The starting design was a 72-residue minibinder with two helices lying against a largely helical face of its target, a Gins51 C-terminal domain-containing protein from a Candidatus Verstraetearchaeota archaeon. Its structures, and every change in binding described here, were computed rather than measured.

Target: MYKHLLDVLNEELESEELSQLPSDFYINVQAYMHSLRDKIKNGSDVEAKLAEAEAKLACEVVGAIVSLRLRKILKHFLVGASGPPKNLLEVELSAYEKISSAIEEFLSLTEKFASLEEGVLAKKILVRFLREVPAFVGVDLKTYGPFKPEDVANIPVINAEALAKRGVAEILG

Starting design: NRRKYSKKEQRMFKVIDKIFDASWKQLEKLNRESGSISISELVRRIIAIDIAMILQIVAVFIAYALSSDDDD

A model of the two together, with the target as the first chain:
């Protein structure tokens, strides 16, 4: 298994594209690490020391493999074609989707600061007011309110979150 | 989802693409030297190169977010 991890590392270093891995690659790595842990626990002094050294190296090599695959996934998202790259494993696709969503949200902040048209920049969310709220100026420089209890309004997310923290509004989603 | 980028965003992504390319060249050089260093040292350098790249990309996003609209 350790030699296979080194072969995978070398493949990931030879190309800017994701290498094809078995769908159970991470499951097999986890099983391999558990087998080394059992040798550390139950082996002779020599067997335990050898297994401990192998487990340390294997963990380091897996860390490098994950780091290289992550950079290729990130490059594809930021500068590559639309959609996920080829050869993603299922767990990596889930991570890709979360990273993609976080970066899109971060980029939406730059649009808020770079535009003079407040309505374009302010991402809005529906809220239900729990208390009477006087008129206020949103982050988009528009006036909202006044509101009464049970009023529903579409207001900038930043303002909605502030009101919800104070207990005067509930975010509906 | 496909997204059409503005000129300003296109400039940012061109800088980011150069950061990926520069860091990959460091990995290529490291790979050529890999036979003369331990596996642990190779791993540390791979991770350091990738972390440095990510920090540069974050800095580009921050600089883009703070840039003025005086180009147009």
């Amino acid at each position: 298994m350790y030699k296979h991890l080194l072969d995978v590392l070398n493949e990931e270093l030879e190309s800017e594209e994701l290498s094809q891995l078995p769908s159970d690659f991470y499951i097999n790595v986890q099983a391999y690490m558990h087998s080394l842990r059992d040798k550390i626990k139950n082996g002779s002094d020599v067997e335990a020391k050898l297994a401990e050294a192998e487990a340390k190296l294997a963990c380091e090599v897996v860390g490098a493999i994950v780091s290289l695959r992550l950079r290729k996934i990130l490059k594809h998202f930021l500068v590559g074609a639309s959609g996920p790259p080829k050869n993603l494993l299922e767990v990596e696709l889930s991570a890709y989707e979360k990273i993609s969503s976080a970066i899109e949200e971060f980029l939406s902040l730059t649009e808020k600061f770079a535009s003079l048209e407040e309505g374009v920049l302010a991402k809005k969310i529906l809220v239900r007011f729990l208390r009477e709220v006087p008129a206020f100026v949103g982050v988009d420089l528009k006036t909202y309110g006044p509101f009464k209890p049970e009023d529903v309004a579409n207001i900038p997310v930043i303002n909605a979150e502030a009101l919800a923290k104070r207990g005067v509004a509930e975010i509906l989603g | 989802n496909r997204r059409k980028y503005s000129k300003k965003e296109q400039r940012m992504f061109k800088v980011i693409d150069k950061i990926f390319d520069a860091s990959w060249k460091q990995l290529e050089k490291l790979n050529r030297e890999s036979g003369s260093i331990s596996i642990s040292e190779l791993v540390r350098r791979i991770i350091a190169i990738d972390i440095a790249m990510i920090l540069q990309i974050v800095a580009v996003f921050i600089a883009y977010a703070l840039s003025s609209d005086d180009d147009d």

The binder's first helix laid Phe13, Ile16 and Phe20 against target Leu78, with Trp24 reaching target Leu13 and Lys72. The second ran from target Leu6 past Ala64 to Phe106 and Leu107. Between them, binder Ser23 and Asp50 both engaged target Arg71.

## Round 1

Ser23 to Leu, Ile39 to Leu, Asp50 to Val and Phe61 to Tyr sent computed binding sharply down. The variant could not be placed reliably, so its contacts are unknown. Leucine and valine cannot replace the polar bonds that Ser23 and Asp50 made to target Arg71, which may have mattered.

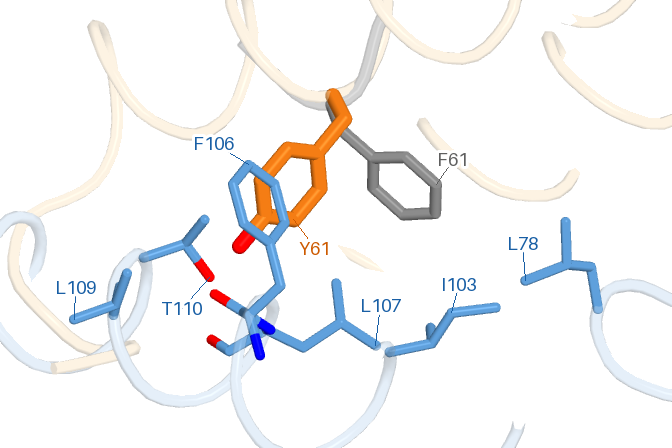
Phe61 to Tyr, overlaid on the parent's pose near target Phe106 and Leu107, with the old side chain gray, the new one orange and target residues blue. In every panel, a dashed line is a polar contact in that particular model; the text follows the consensus of the predictions, so the two can differ.

## Round 2

With Arg3 to Lys, Asp17 to Gln, Ile39 to Lys and Ile47 to Ser, predicted affinity was much lower. No dependable pose emerged. One possible cost was putting a charge where Ile39 had met the target's hydrophobic Leu6.

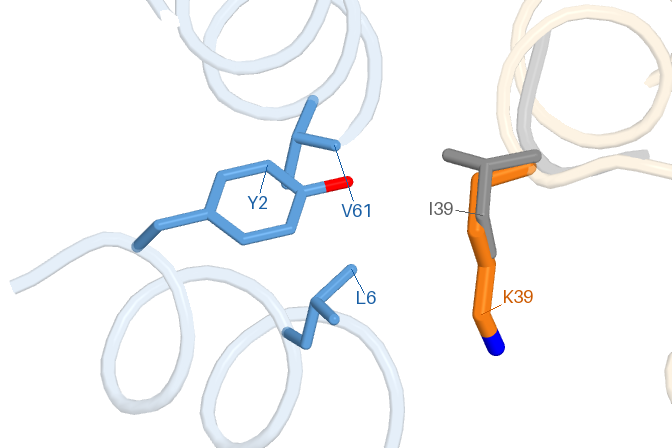
Ile39 to Lys, overlaid on the parent's pose beside target Tyr2, Leu6 and Val61.

## Round 3

Glu9 to Leu, Asp17 to Asn, Asp50 to His and Tyr64 to Phe drove computed binding far down. The binder shifted. His50 rested against target Leu68 and Arg71 but lacked the aspartate's salt bridge to Arg71 and hydrogen bond to Ser67, while Phe64 lost hold of target Thr110. A new hydrogen bond from Asn17 to target Lys75 apparently did not compensate.

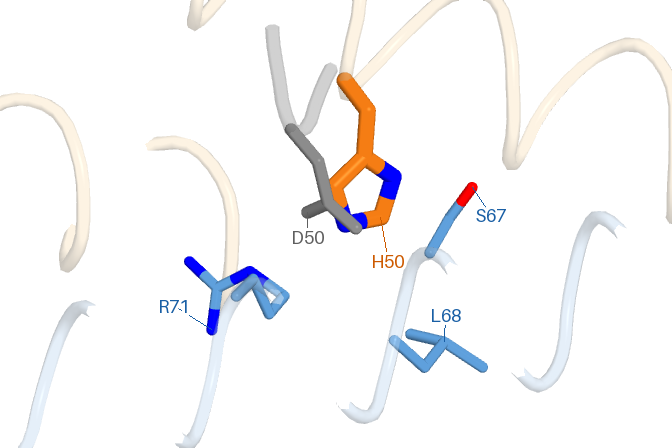
Asp50 to His among target Ser67, Leu68 and Arg71.

## Round 4

Predicted affinity was far lower after Arg3 to Val, Lys8 to Arg, Phe20 to Leu and Tyr64 to Met. The pose was uncertain. Valine could not keep Arg3's salt bridge to target Glu111, and leucine might cover target Leu74, Lys75 and Leu78 less fully than the ring had.

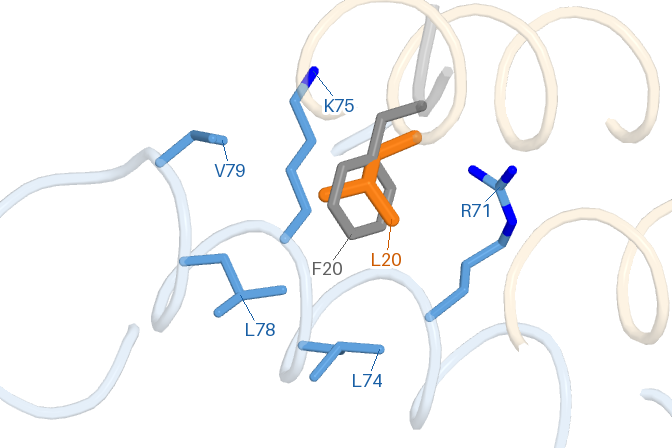
Phe20 to Leu, overlaid on the parent's pose by target Leu74, Lys75 and Leu78.

## Round 5

Arg2 to Lys, Arg3 to Lys, Ile57 to Val and Asp69 to Phe brought computed binding down. Position 3 traded its salt bridge with target Glu111 for one with Glu104, and the smaller Val57 no longer grazed target Leu74. These modest changes do not clearly explain the loss.

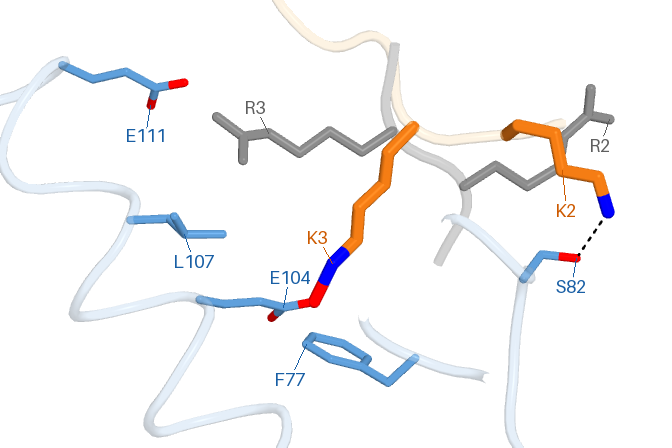
Arg2 to Lys and Arg3 to Lys, with target Ser82, Glu104 and Glu111.

## Round 6

The combination of Arg2 to Thr, Asp17 to Tyr, Ser40 to Arg and Ile57 to Thr left predicted affinity much lower. Its placement was unresolved. Ser40 had hydrogen-bonded to target Glu60; arginine suits that charge but may have been too long for the spot.

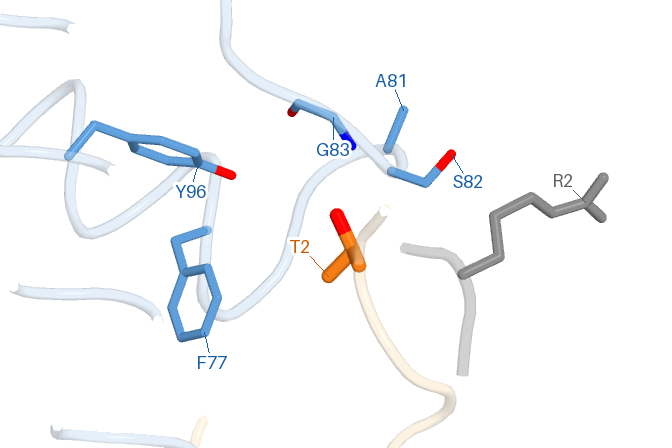
Arg2 to Thr, overlaid on the parent's pose near target Phe77 and Ser82.

## Round 7

Computed binding went down with Phe13 to Leu, Asn31 to Trp and Asp50 to Asn. The binder's new leucine only brushed target Leu78. Trp31 lay against target Asn10 and Leu13 but gave up the hydrogen bond to Glu14. Asn50 hydrogen-bonded to target Ser67 and Arg71, without the salt bridge. Any of these trades could have contributed.

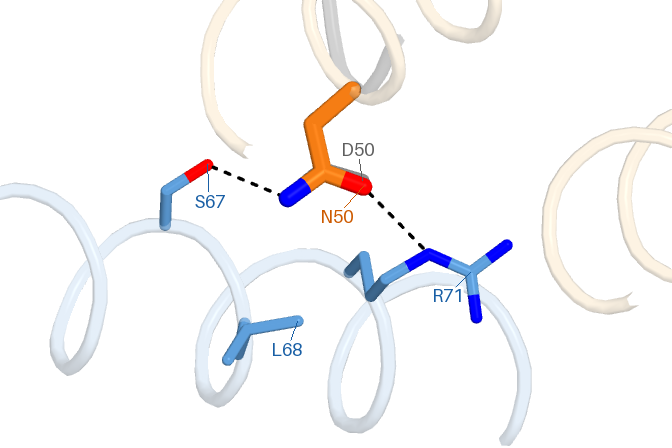
Asp50 to Asn beside target Ser67, Leu68 and Arg71.

## Round 8

Glu9 to Arg, Phe20 to Tyr, Asp21 to Tyr and Ile46 to Gln gave a far lower predicted affinity. There was no trustworthy pose to inspect. Asp21's salt bridge to target Lys75 was no longer possible, and glutamine seems poorly suited to Ile46's hydrophobic seat among target Leu13, Ala64 and Leu68.

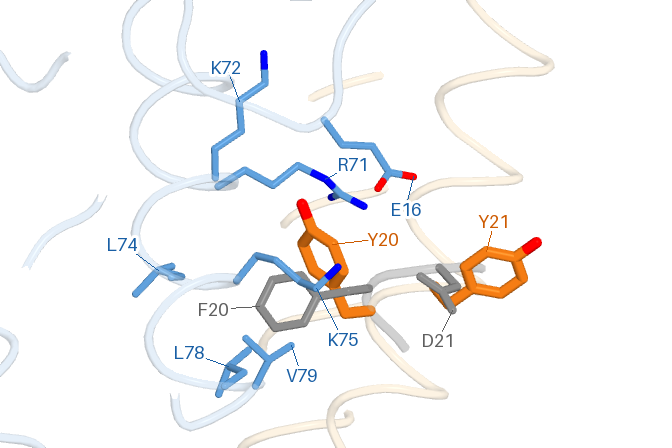
Phe20 to Tyr and Asp21 to Tyr, with target Glu16, Lys75 and Leu78.

## Round 9

After Leu42 to Gln, Ile47 to Glu and Ile57 to Val, computed binding went down steeply. The binder found no settled position. All three original residues had touched the target only lightly, so the polar replacements may have disturbed the binder's own packing, or brought an unwelcome charge near target Ala64.

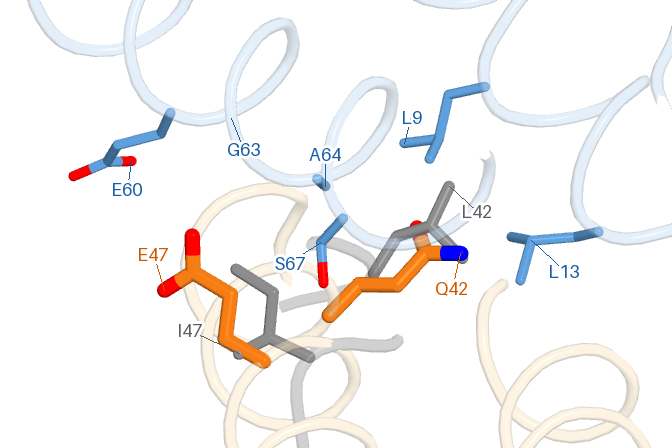
Ile47 to Glu and Leu42 to Gln, with target Leu9, Gly63, Ala64 and Ser67.

## Round 10

Phe13 to Tyr, Ile16 to Phe, Asn31 to Gln and Ala65 to Lys made predicted affinity much lower. With the pose in doubt, crowding is only a guess: larger side chains replaced two that met target Leu78, and a long lysine replaced the alanine against target Thr110.

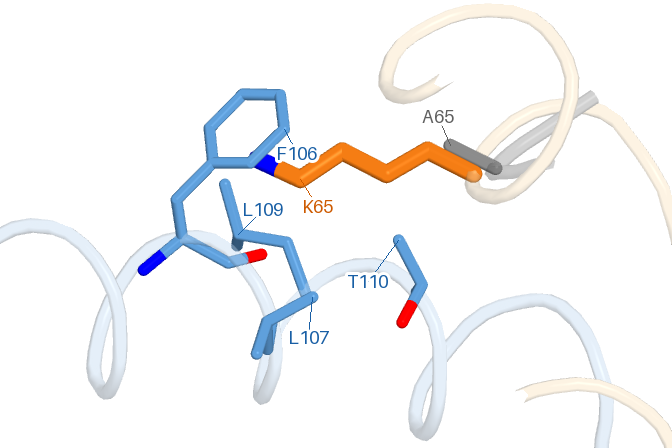
Ala65 to Lys, overlaid on the parent's pose near target Phe106, Leu107 and Thr110.

## Round 11

Ile39 to Leu, Ser40 to Ala, Val43 to Arg and Asp50 to Glu took computed binding a long way down. No convincing complex formed. Alanine could not keep Ser40's hydrogen bond, and arginine was perhaps too bulky where Val43 had fitted against target Glu60, Val61 and Ala64.

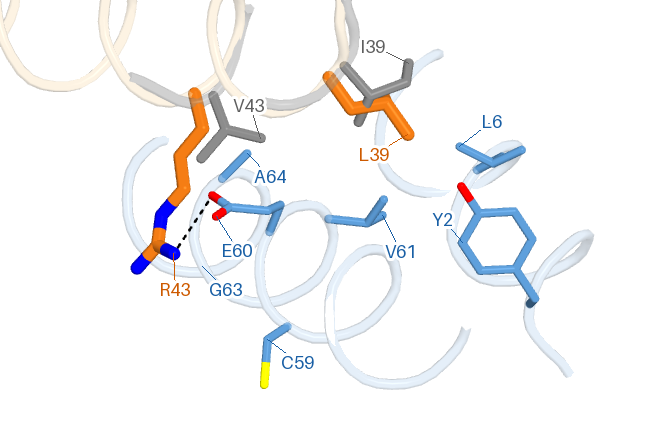
Val43 to Arg and Ile39 to Leu, with target Leu6, Glu60, Val61 and Ala64.

## Round 12

With Glu28 to Gln, Asn31 to Trp, Val43 to Ala and Asp50 to Asn, predicted affinity was higher, and this variant became the parent. Gln28 hydrogen-bonded to the backbone of target Leu13, where the glutamate had made no lasting contact. Trp31 spread over target Asn10, Leu13 and Glu14, and Asn50 bonded to both the side chain and backbone of target Ser67. Ala43 kept only target Glu60, which gained a salt bridge from binder Arg44.

Trp31 and Asn50 had also appeared in round 7, so their value seemed to depend on their company. Removing a negative charge near the target's acidic Glu14 and Glu16 may have helped, as may the smaller residue at 43.

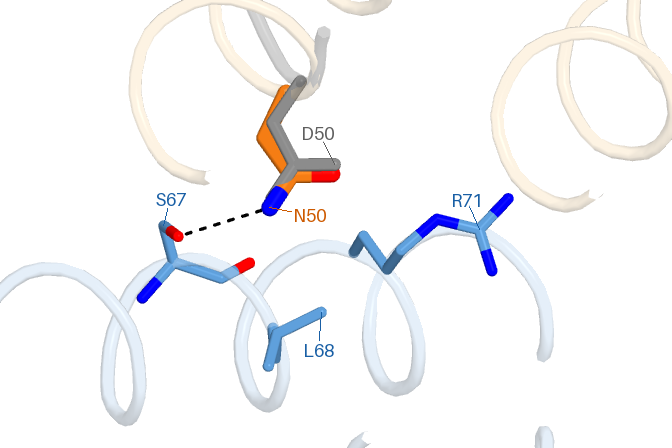
Asp50 to Asn, with target Ser67, Leu68 and Arg71.

## Round 13

Asn1 to Asp, Asp17 to Phe, Phe20 to Tyr and Ile47 to Met sent computed binding well down, a large loss against the new parent. Phe17 added contact with target Leu78 and Met47 with Glu60. However, Tyr20 lost target Leu74, binder Asp21 lost its salt bridge to Lys75, and binder Leu27 left Leu68. The extra bulk may have unsettled the first helix.

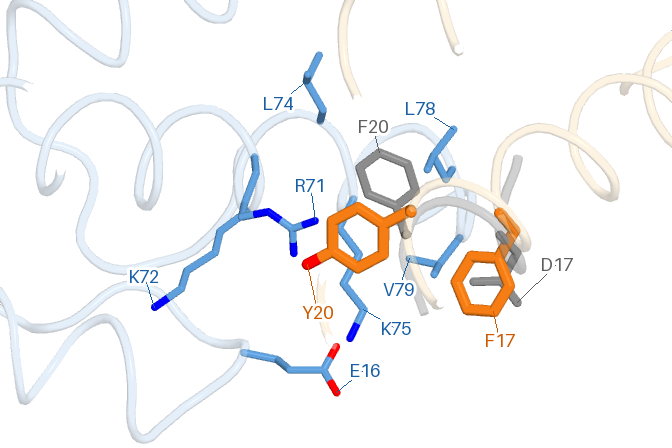
Phe20 to Tyr and Asp17 to Phe, near target Leu74, Lys75, Leu78 and Val79.

## Round 14

Computed binding went up with Tyr5 to Arg, Phe61 to Met and Ala65 to Val, and all three were carried forward. Arg5 hydrogen-bonded to the backbone of target Leu78, where the tyrosine had had no stable partner. Met61 kept only Leu107 of the phenylalanine's target contacts, but Val65 moved from Thr110 onto Phe106 and Leu107, joined there by binder Met12, Ile62 and Tyr64. Swapping a rigid ring for a flexible chain plausibly let more residues share this hydrophobic patch, though no substitution was tested alone.

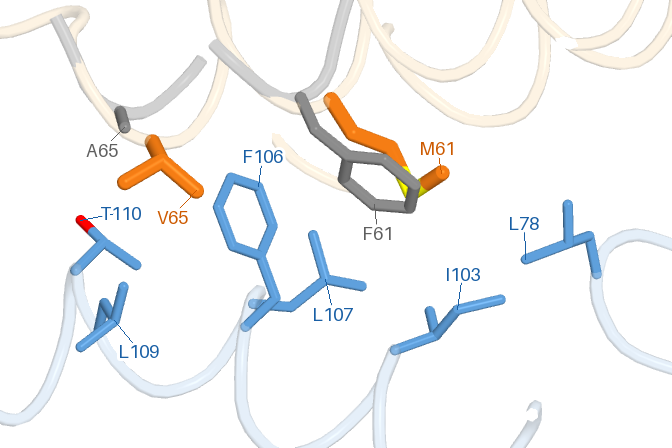
Phe61 to Met and Ala65 to Val, by target Ile103, Phe106, Leu107 and Thr110.

## Round 15

Phe13 to Leu, Ile39 to Thr and Asp69 to Gly left predicted affinity about the same, so the parent stayed. Binder position 13 again loosened its contact with target Leu78, while binder Lys8 gained a hydrogen bond to target Thr110. Position 39 was marginal before and after, and 69 stayed off the target. The leucine's tolerance here cautions against blaming it alone for round 7.

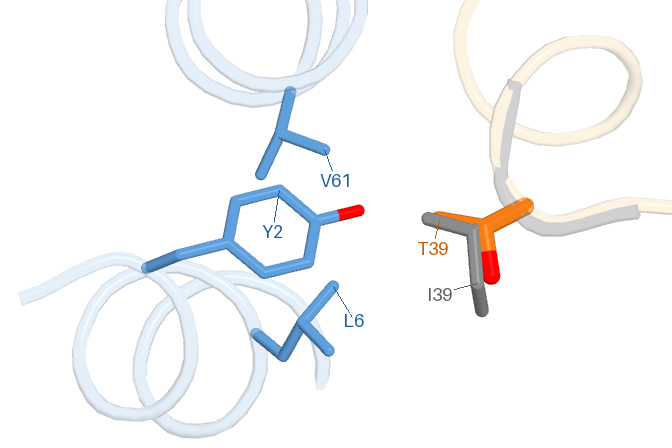
Ile39 to Thr beside target Tyr2, Leu6 and Val61.

## What the target wants

The best design came from round 14 and kept round 12's substitutions. Its interface was confidently predicted.

Final design: NRRKRSKKEQRMFKVIDKIFDASWKQLQKLWRESGSISISELARRIIAINIAMILQIVAVMIAYVLSSDDDD

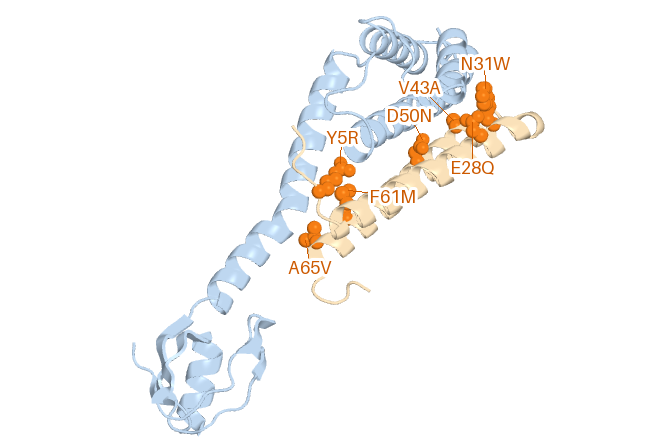
The final complex, target pale blue and binder pale orange, with side chains that differ from the start as orange spheres.

The predictions favored hydrophobic cover in three places: binder Ile16, Phe20 and Phe13 (or leucine) around target Leu78; Trp24, Trp31 and Ile46 around target Leu13; and Met61, Ile62, Tyr64 and Val65 over target Phe106 and Leu107. Between these, they favored short polar side chains, Ser23 and Asn50, at target Arg71 and Ser67, with a small residue at binder position 43. At the edges, binder Arg3, Asp21 and Arg44 paired with target Glu111, Lys75 and Glu60, while Arg5 and Gln28 bonded to the target's backbone.

The predictions disfavored variants that replaced Phe20, put bulky or nonpolar residues at 50, enlarged 43, or made 46 or 47 polar. Because substitutions always came in groups, these warnings remain inferences about individual positions.